Designing a minibinder for Immunity protein 21

How can a small protein fit a surface that mixes exposed strand backbone, oily side chains and acidic groups? Each asks for a different partner, and any polar group that loses its water needs compensation. This is the problem posed by Immunity protein 21 of a polymorphic toxin system, approached here with a 77-residue binder made of three helices, a short strand and connecting loops.

Target sequence: MIRVYTPVGHAVVVWRGEPNEAAGRHFIEWTVGEDILWGVNTRPALLAEPGVWEEAGRVVLRGRLELVEEPVAVLAVGDSQVLLEVGSPPPPDNIDGTWVEISLAVETVELYPYSL

Starting binder: MKKTVREIRREIREEAIENGLEKEFKKAFVGIEASGVDDENPNPEDLRFSKEEIEEAREFRKIITEKIVERLREQKQ

Co-folded model of the target and the binder:
Amino acid sequence: MIRVYTPVGHAVVVWRGEPNEAAGRHFIEWTVGEDILWGVNTRPALLAEPGVWEEAGRVVLRGRLELVEEPVAVLAVGDSQVLLEVGSPPPPDNIDGTWVEISLAVETVELYPYSL
Amino acid sequence: MKKTVREIRREIREEAIENGLEKEFKKAFVGIEASGVDDENPNPEDLRFSKEEIEEAREFRKIITEKIVERLREQKQ
């Protein structure tokens, strides 16, 4: 596990790159291993701004949610885009394009670095 | 029986690797982050990528998202 720093905050996540190469600037592929569940791990945001932080030992992502086509969703966290799967209960249709906060278990948030 | 979004993403990734296109696939959902495991004070300016890099990543995201949606639709048949 590592602490990732982004332009909009930091959190502890699972690092899937080499441990001795974790430091420095990376392009990161975000992966999330749990579904978003409206009213359970996903809620309307209190602020209309991107964020990455920790709360109660979980990773919290705040961003604009795009409901592409159920069950496919994408969370825009600043310039980063995180692919998500919608579970049950799903967000209502009126949530599309709005700011949400998603609380995730650390072990389900995996970051894959690579060079462009 | 039905594949999840995550399973379909993994399949598309594996196909990209087999065809020598892993770099292009990774651009689809790349975030622009610093990984400073023990560095609590990274310079925010060092976390920026160029406008061109960001736009390229967003284009690949659209391509991959469309492929995922297509495969999900196909498994309804």

Every complex described is a computed model, and every outcome is a prediction rather than a measurement. Each mutant is made from the current lead, meaning the best design so far. Residues belong to the binder unless marked as the target's.

1. R13 forms a salt bridge with target E29, and F29 rests on target L83. Would R13→E + F29→S make a stronger or weaker binder? Neither; predicted binding is comparable, and the starting design stays. E13 now faces the like charge of target E29, but R10 takes up the salt bridge, and S29 hydrogen-bonds to target Y114. These new contacts may offset the losses.

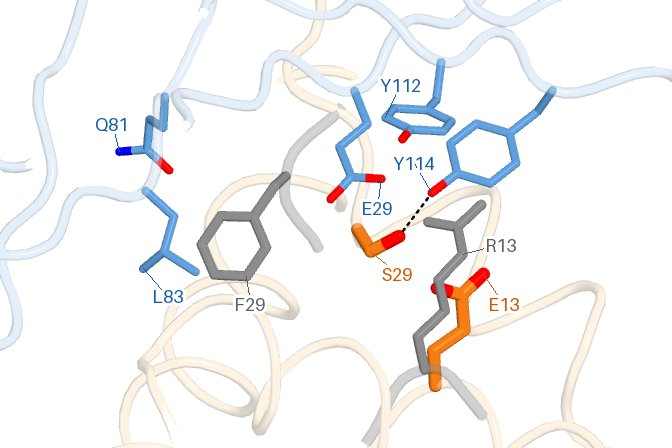
R13→E and F29→S near target E29, L83 and Y114, with old side chains gray, new ones orange and target residues blue. Only one of the repeated predictions is pictured each time, with dashes for its possible hydrogen bonds; the description keeps to bonds found in a majority of the models.

2. F49 lies against target F27, while R61 pairs with target E66 and contacts target V74 and Q81. Does F49→L + R61→S reduce the binder's hold? No, the modelled hold is about the same, and neither change is kept. L49 still meets target F27 and adds target D79, while S61 retains only target Q81. Either the salt bridge is dispensable or gains elsewhere cover for it.

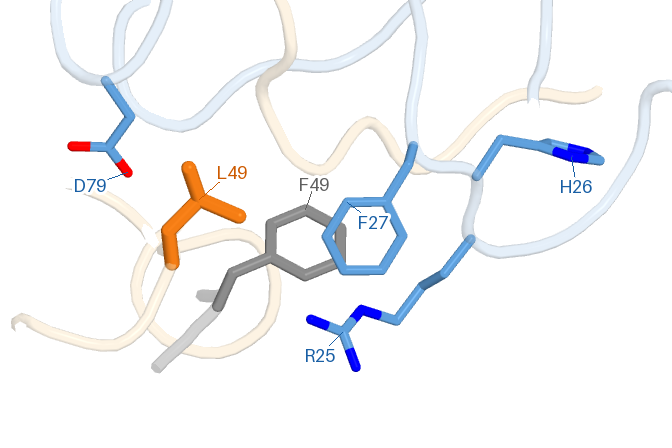
F49→L beside target R25, H26, F27 and D79.

3. A34, in the strand, shares a backbone hydrogen bond with target Y5. How would you characterise the outcome of A34→E? Predicted binding is essentially unchanged, so alanine stays. Glutamate keeps that bond and touches target G24, which suggests that this position works mainly through its backbone.

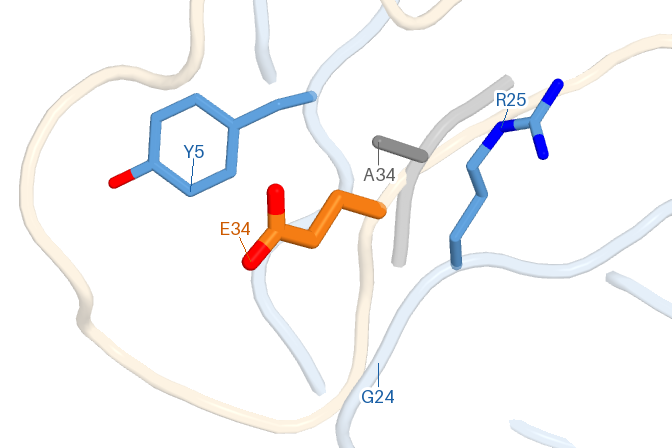
A34→E beside target Y5, G24 and R25.

4. E33, also in the strand, sits against target V4, T6 and I28 and hydrogen-bonds to target W30 and S80. Would the E33→V mutant bind less well than the current lead? No, it is predicted to bind far better, and it becomes the current lead. Valine gives up those polar contacts, keeps a backbone bond to target H26, and nestles among target V4, I28 and L111. Burying a charge in this oily pocket probably costs more than its hydrogen bonds repay, and valine's branched shape also suits a strand.

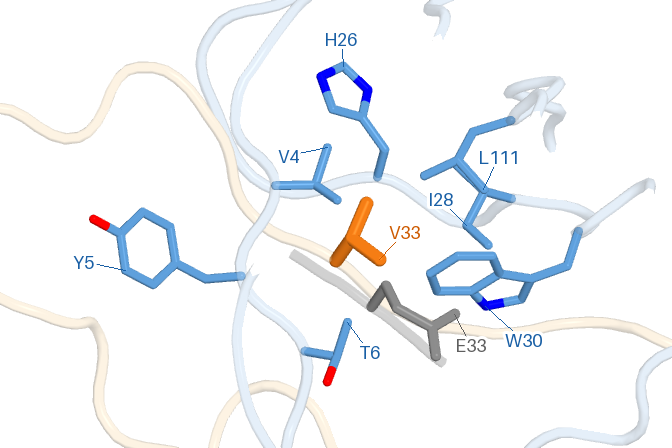
E33→V among target V4, T6, I28, W30 and L111.

5. N41, in a loop, touches target Y5, and R58, in the third helix, grazes target Q81. Does N41→Y + R58→T leave binding unchanged? Yes, roughly so in the prediction, and the pair is set aside. T58 hydrogen-bonds to target Q81, but the backbones of A28 and A57 stop doing so, and Y41 hardly reaches target Y5. The trade appears to yield nothing overall.

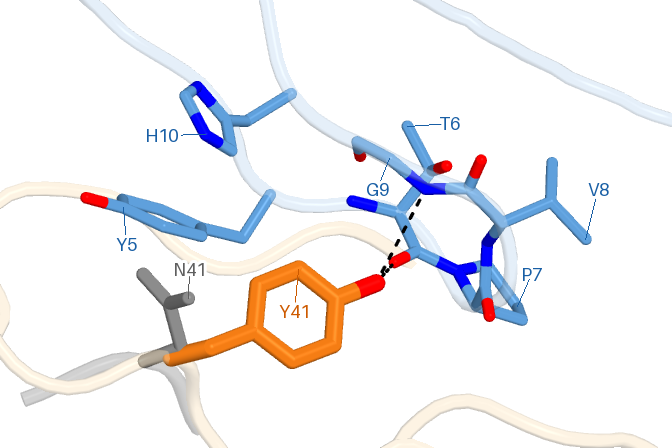
N41→Y near target Y5, T6 and P7.

6. K26 contacts target Y114 and the backbone of target S115, while G31 pairs its backbone with target I28. After K26→L + G31→L, does the binder bind more or less avidly? Less avidly, the model suggests, so both changes are dropped. L26 trades its hydrogen bond for contact with target L116. L31 pushes in beside target T6, W30 and S80, and V33 loses target L111. Crowding at position 31 may unseat the valine, though this mutant cannot separate the two changes.

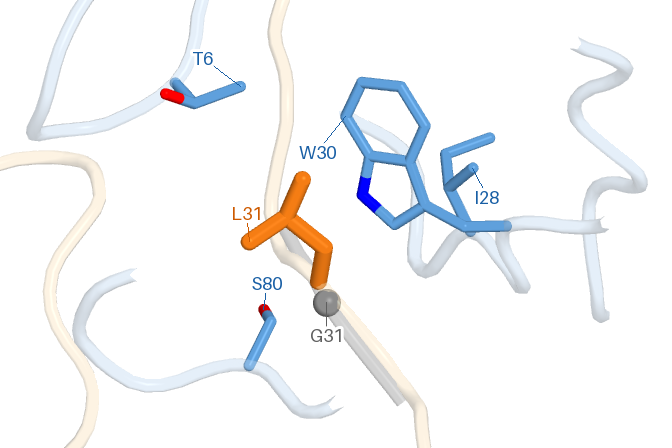
G31→L among target T6, I28, W30 and S80.

7. A34 still meets target Y5 backbone to backbone. If A34→R were made, would you call the result stronger or weaker? Neither; computed binding is comparable, and alanine remains. The backbone bond survives again. Since either charge is tolerated, the side chain here probably matters little.

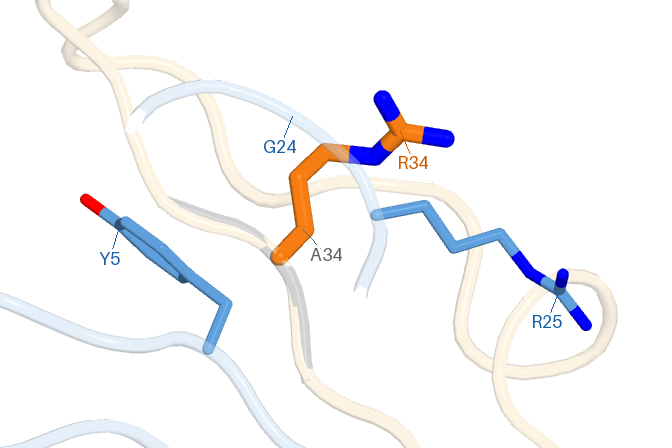
A34→R beside target Y5, G24 and R25.

8. V5, in the first helix, lies on target P71, L83 and E85, and S35 hydrogen-bonds to the backbone of target R3 and G24. Does V5→H + S35→L loosen the hold? Yes, the predicted hold is reduced, and the current lead stands. H5 leaves target P71 and touches target L84. L35 loses the bond to target R3 but reaches target I2, V4, W15, E21 and H26. Wider contact need not mean a better fit, and either change could be responsible.

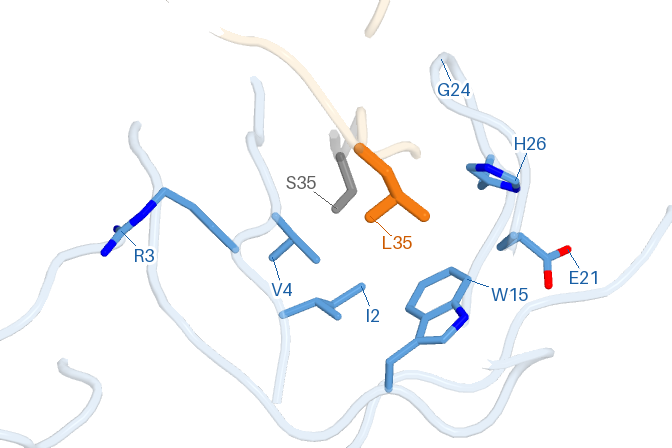
S35→L among target I2, R3, V4, W15, E21 and H26.

9. V33 occupies the pocket lined by target V4, I28 and L111. What is the binding outcome of V33→Y? Predicted binding is severely impaired, so valine stays. Tyrosine lies against target F27 instead, and both the pocket contacts and the backbone bond to target H26 disappear. The ring is probably too large to enter and displaces the strand.

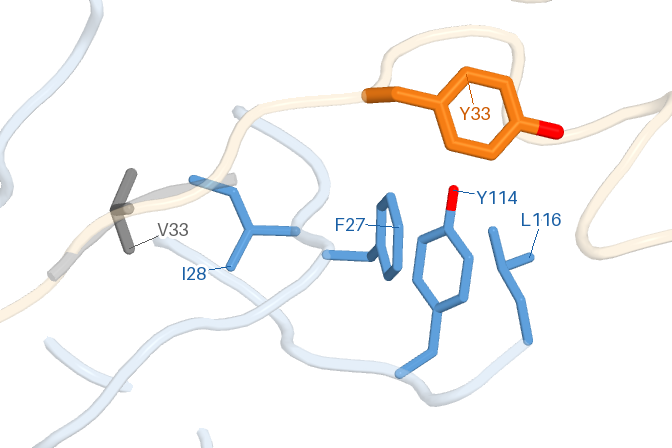
V33→Y, with the old binder laid onto the new pose, near target F27, I28, Y114 and L116.

10. V69, in the third helix, leans on target E69 and V72. Would the V69→H mutant bind less well than the current lead? Yes, less well by prediction, and it is discarded. Histidine hydrogen-bonds to target E69 but loses target V72. A polar bond that competes with water may be a poor exchange for that nonpolar contact.

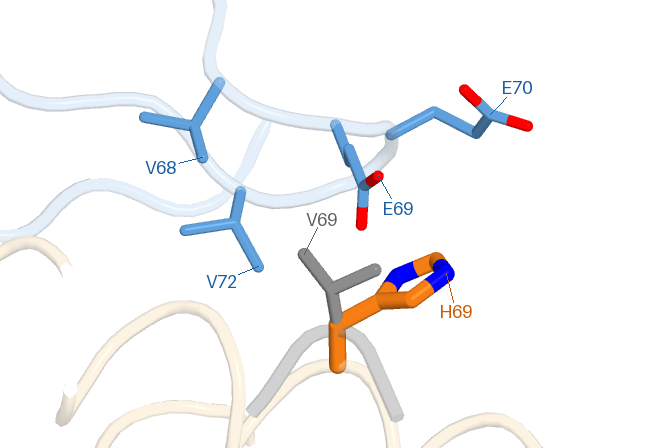
V69→H beside target V68, E69, E70 and V72.

11. S35 bonds to the backbone of target R3 and G24, and P42 rests against target Y5. Does S35→G + P42→I leave binding unchanged? Yes, computed binding is much the same, and neither change is adopted. Glycine keeps only the bond to target G24, I42 finds no lasting partner, and N41 and P44 slip off the target. These loop contacts and the bond to target R3 seem to contribute little.

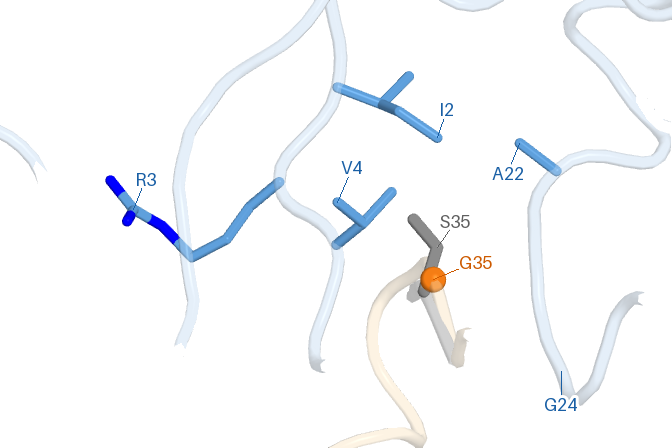
S35→G near target R3, V4, A22 and G24.

12. T4 only brushes target E85, and F25, in the second helix, has no consistent contact with the target. After T4→S + F25→Y, is binding more or less avid? More avid, according to the prediction, and this mutant becomes the current lead. S4 still just brushes target E85, and Y25 has no regular target partner either. The contacts do not explain the gain, and neither change can be credited alone.

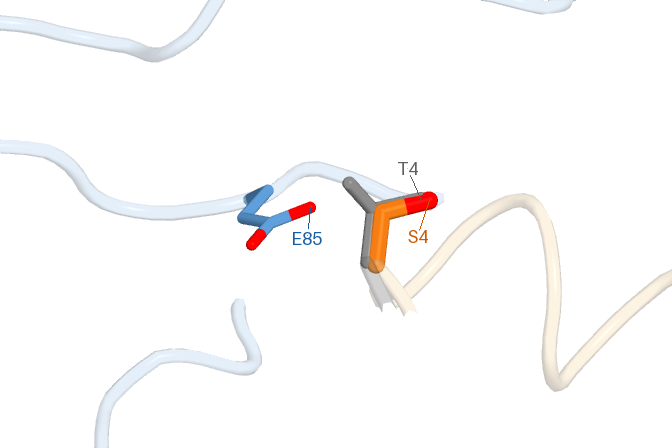
T4→S beside target E85.

13. G31 pairs with the backbone of target I28, while R61 engages target E66, V74 and Q81. Would G31→S + R61→A give a stronger or weaker binder? Weaker in the model, so both are rejected. Serine keeps the pairing and hydrogen-bonds to target W30 and S80, while A61 loses the salt bridge and scarcely reaches target Q81. Removing R61 is tolerated in mutant 2, which casts suspicion on position 31 without settling the matter.

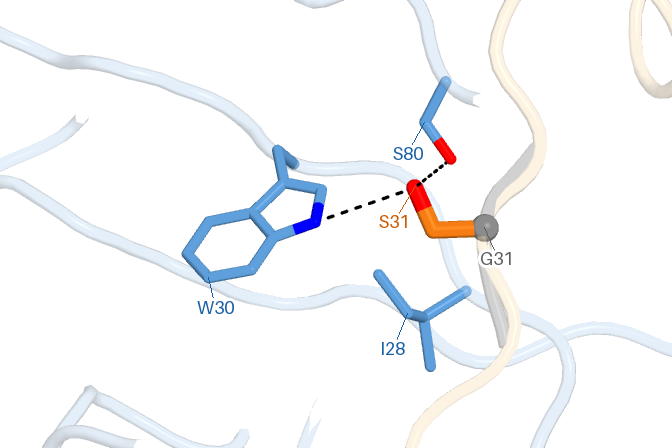
G31→S beside target I28, W30 and S80.

14. V33 remains seated among target V4, I28 and L111. Does V33→R reduce how well the binder holds on? Yes, the predicted hold is greatly reduced, and valine is retained. Arginine touches only target H26 and no longer pairs with its backbone. Together with glutamate and tyrosine, this points to a pocket that favors a compact, nonpolar side chain.

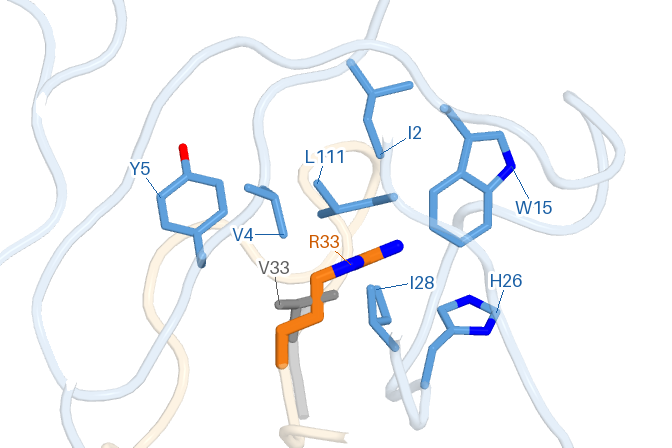
V33→R near target V4, H26, I28 and L111.

15. G31 meets target I28 through its backbone alone. How would you describe the outcome of G31→E? Modelled binding is sharply impaired, and glycine stays. Glutamate keeps the backbone bond, presses against target T6, I28 and S80, and hydrogen-bonds to target W30. As in mutant 6, V33 loses target L111. Leucine, serine and glutamate here all accompany losses, so space is probably tight, and burying a charge may add to the penalty.

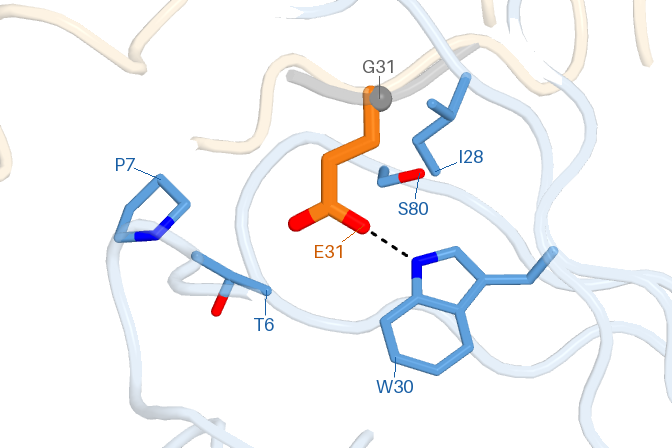
G31→E among target T6, I28, W30 and S80.

16. P42 lies on target Y5, and K76, near the binder's end, skims target E70. Would P42→V + K76→R bind less well than the current lead? No, it is expected to bind about as well, though it is not carried forward. Valine preserves the contact with target Y5, D39 joins in there, and R76 only grazes target E69. Both changes keep the general chemistry of their positions, which may explain the tolerance.

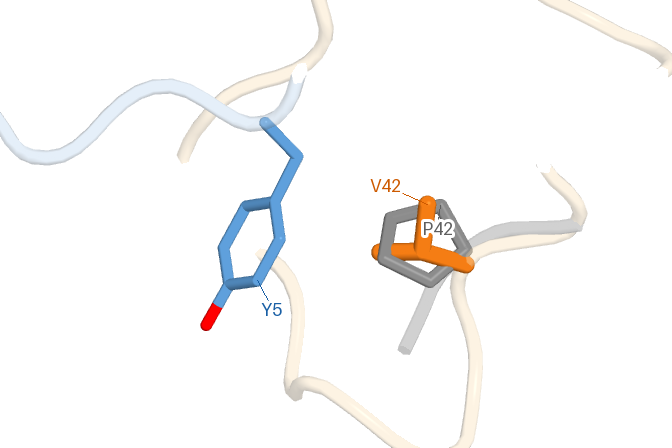
P42→V beside target Y5.

17. V30, just before the strand, sits against the rings of target F27 and Y114. Does V30→P leave binding unchanged? No, predicted binding falls steeply, and the change is dropped. Proline leaves both rings and makes backbone hydrogen bonds with target S80 and Q81, while R48 loses its salt bridge to target D79. Its constrained backbone probably redirects the loop away from the aromatic patch.

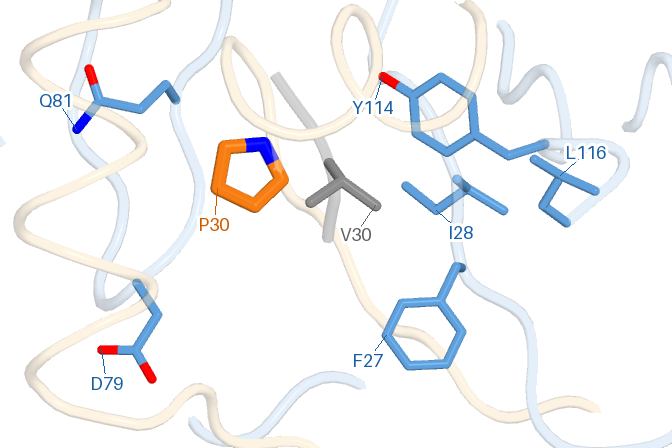
V30→P near target F27, D79, Q81 and Y114.

18. V30 touches target F27 and Y114, and I32 lies across target R25 and F27. After V30→P + I32→K, does the binder bind more or less avidly? Less avidly, the model indicates, so the current lead stands. P30 contacts target F27 and Q81 but misses target Y114. K32 keeps only target F27, while D39 and D46 form salt bridges with target R25. The loss is milder than with proline alone, so lysine may allow a partly compensating arrangement, though its effect without proline is untested.

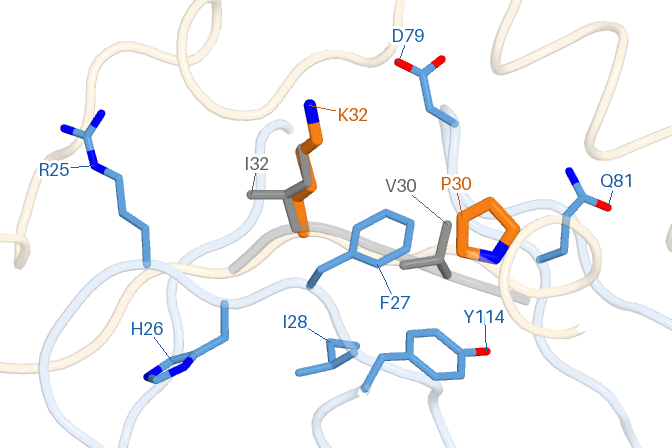
V30→P and I32→K near target R25, F27, Q81 and Y114.

The best design overall is mutant 12, which carries T4→S + F25→Y + E33→V and is predicted to bind far better than the start, in a confidently modelled complex.

Final binder: MKKSVREIRREIREEAIENGLEKEYKKAFVGIVASGVDDENPNPEDLRFSKEEIEEAREFRKIITEKIVERLREQKQ

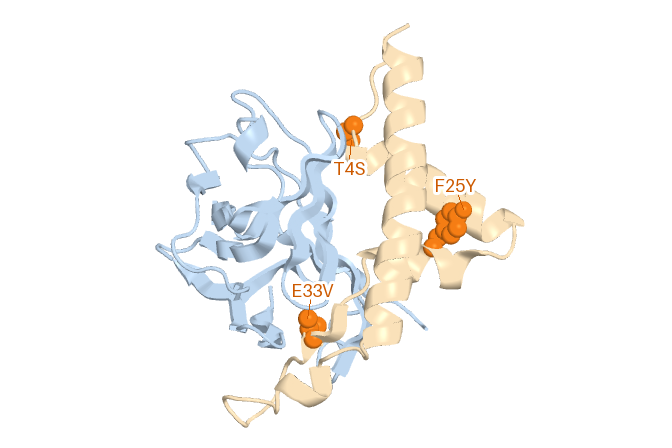
The whole final complex, with the target pale blue, the binder pale orange and the side chains that differ from the start as orange spheres.

What does this target want from a binder? The predictions favor a short strand whose positions 31, 33 and 34 pair with the backbone of target I28, H26 and Y5. Position 33 does best with compact, nonpolar valine in the pocket of target V4, I28 and L111, and position 31 with glycine. Beside them, nonpolar V30 and I32 cover target F27, with V30 also reaching target Y114.

The helices supply further nonpolar contact, as V5, I68, V69 and L72 cover the patch formed by target P71, V72 and L83. Arginines pair with nearby acids, although those at 13 and 61 can be replaced in some combinations without predicted loss. S4 and Y25 are favored as a pair for reasons the contacts leave open, while positions 34, 41 and 42 appear tolerant.

The predictions argue against charge or bulk at 33, a side chain at 31, proline at 30 and histidine at 69. On this surface they favor a snug nonpolar fit and an undisturbed strand over extra hydrogen bonds.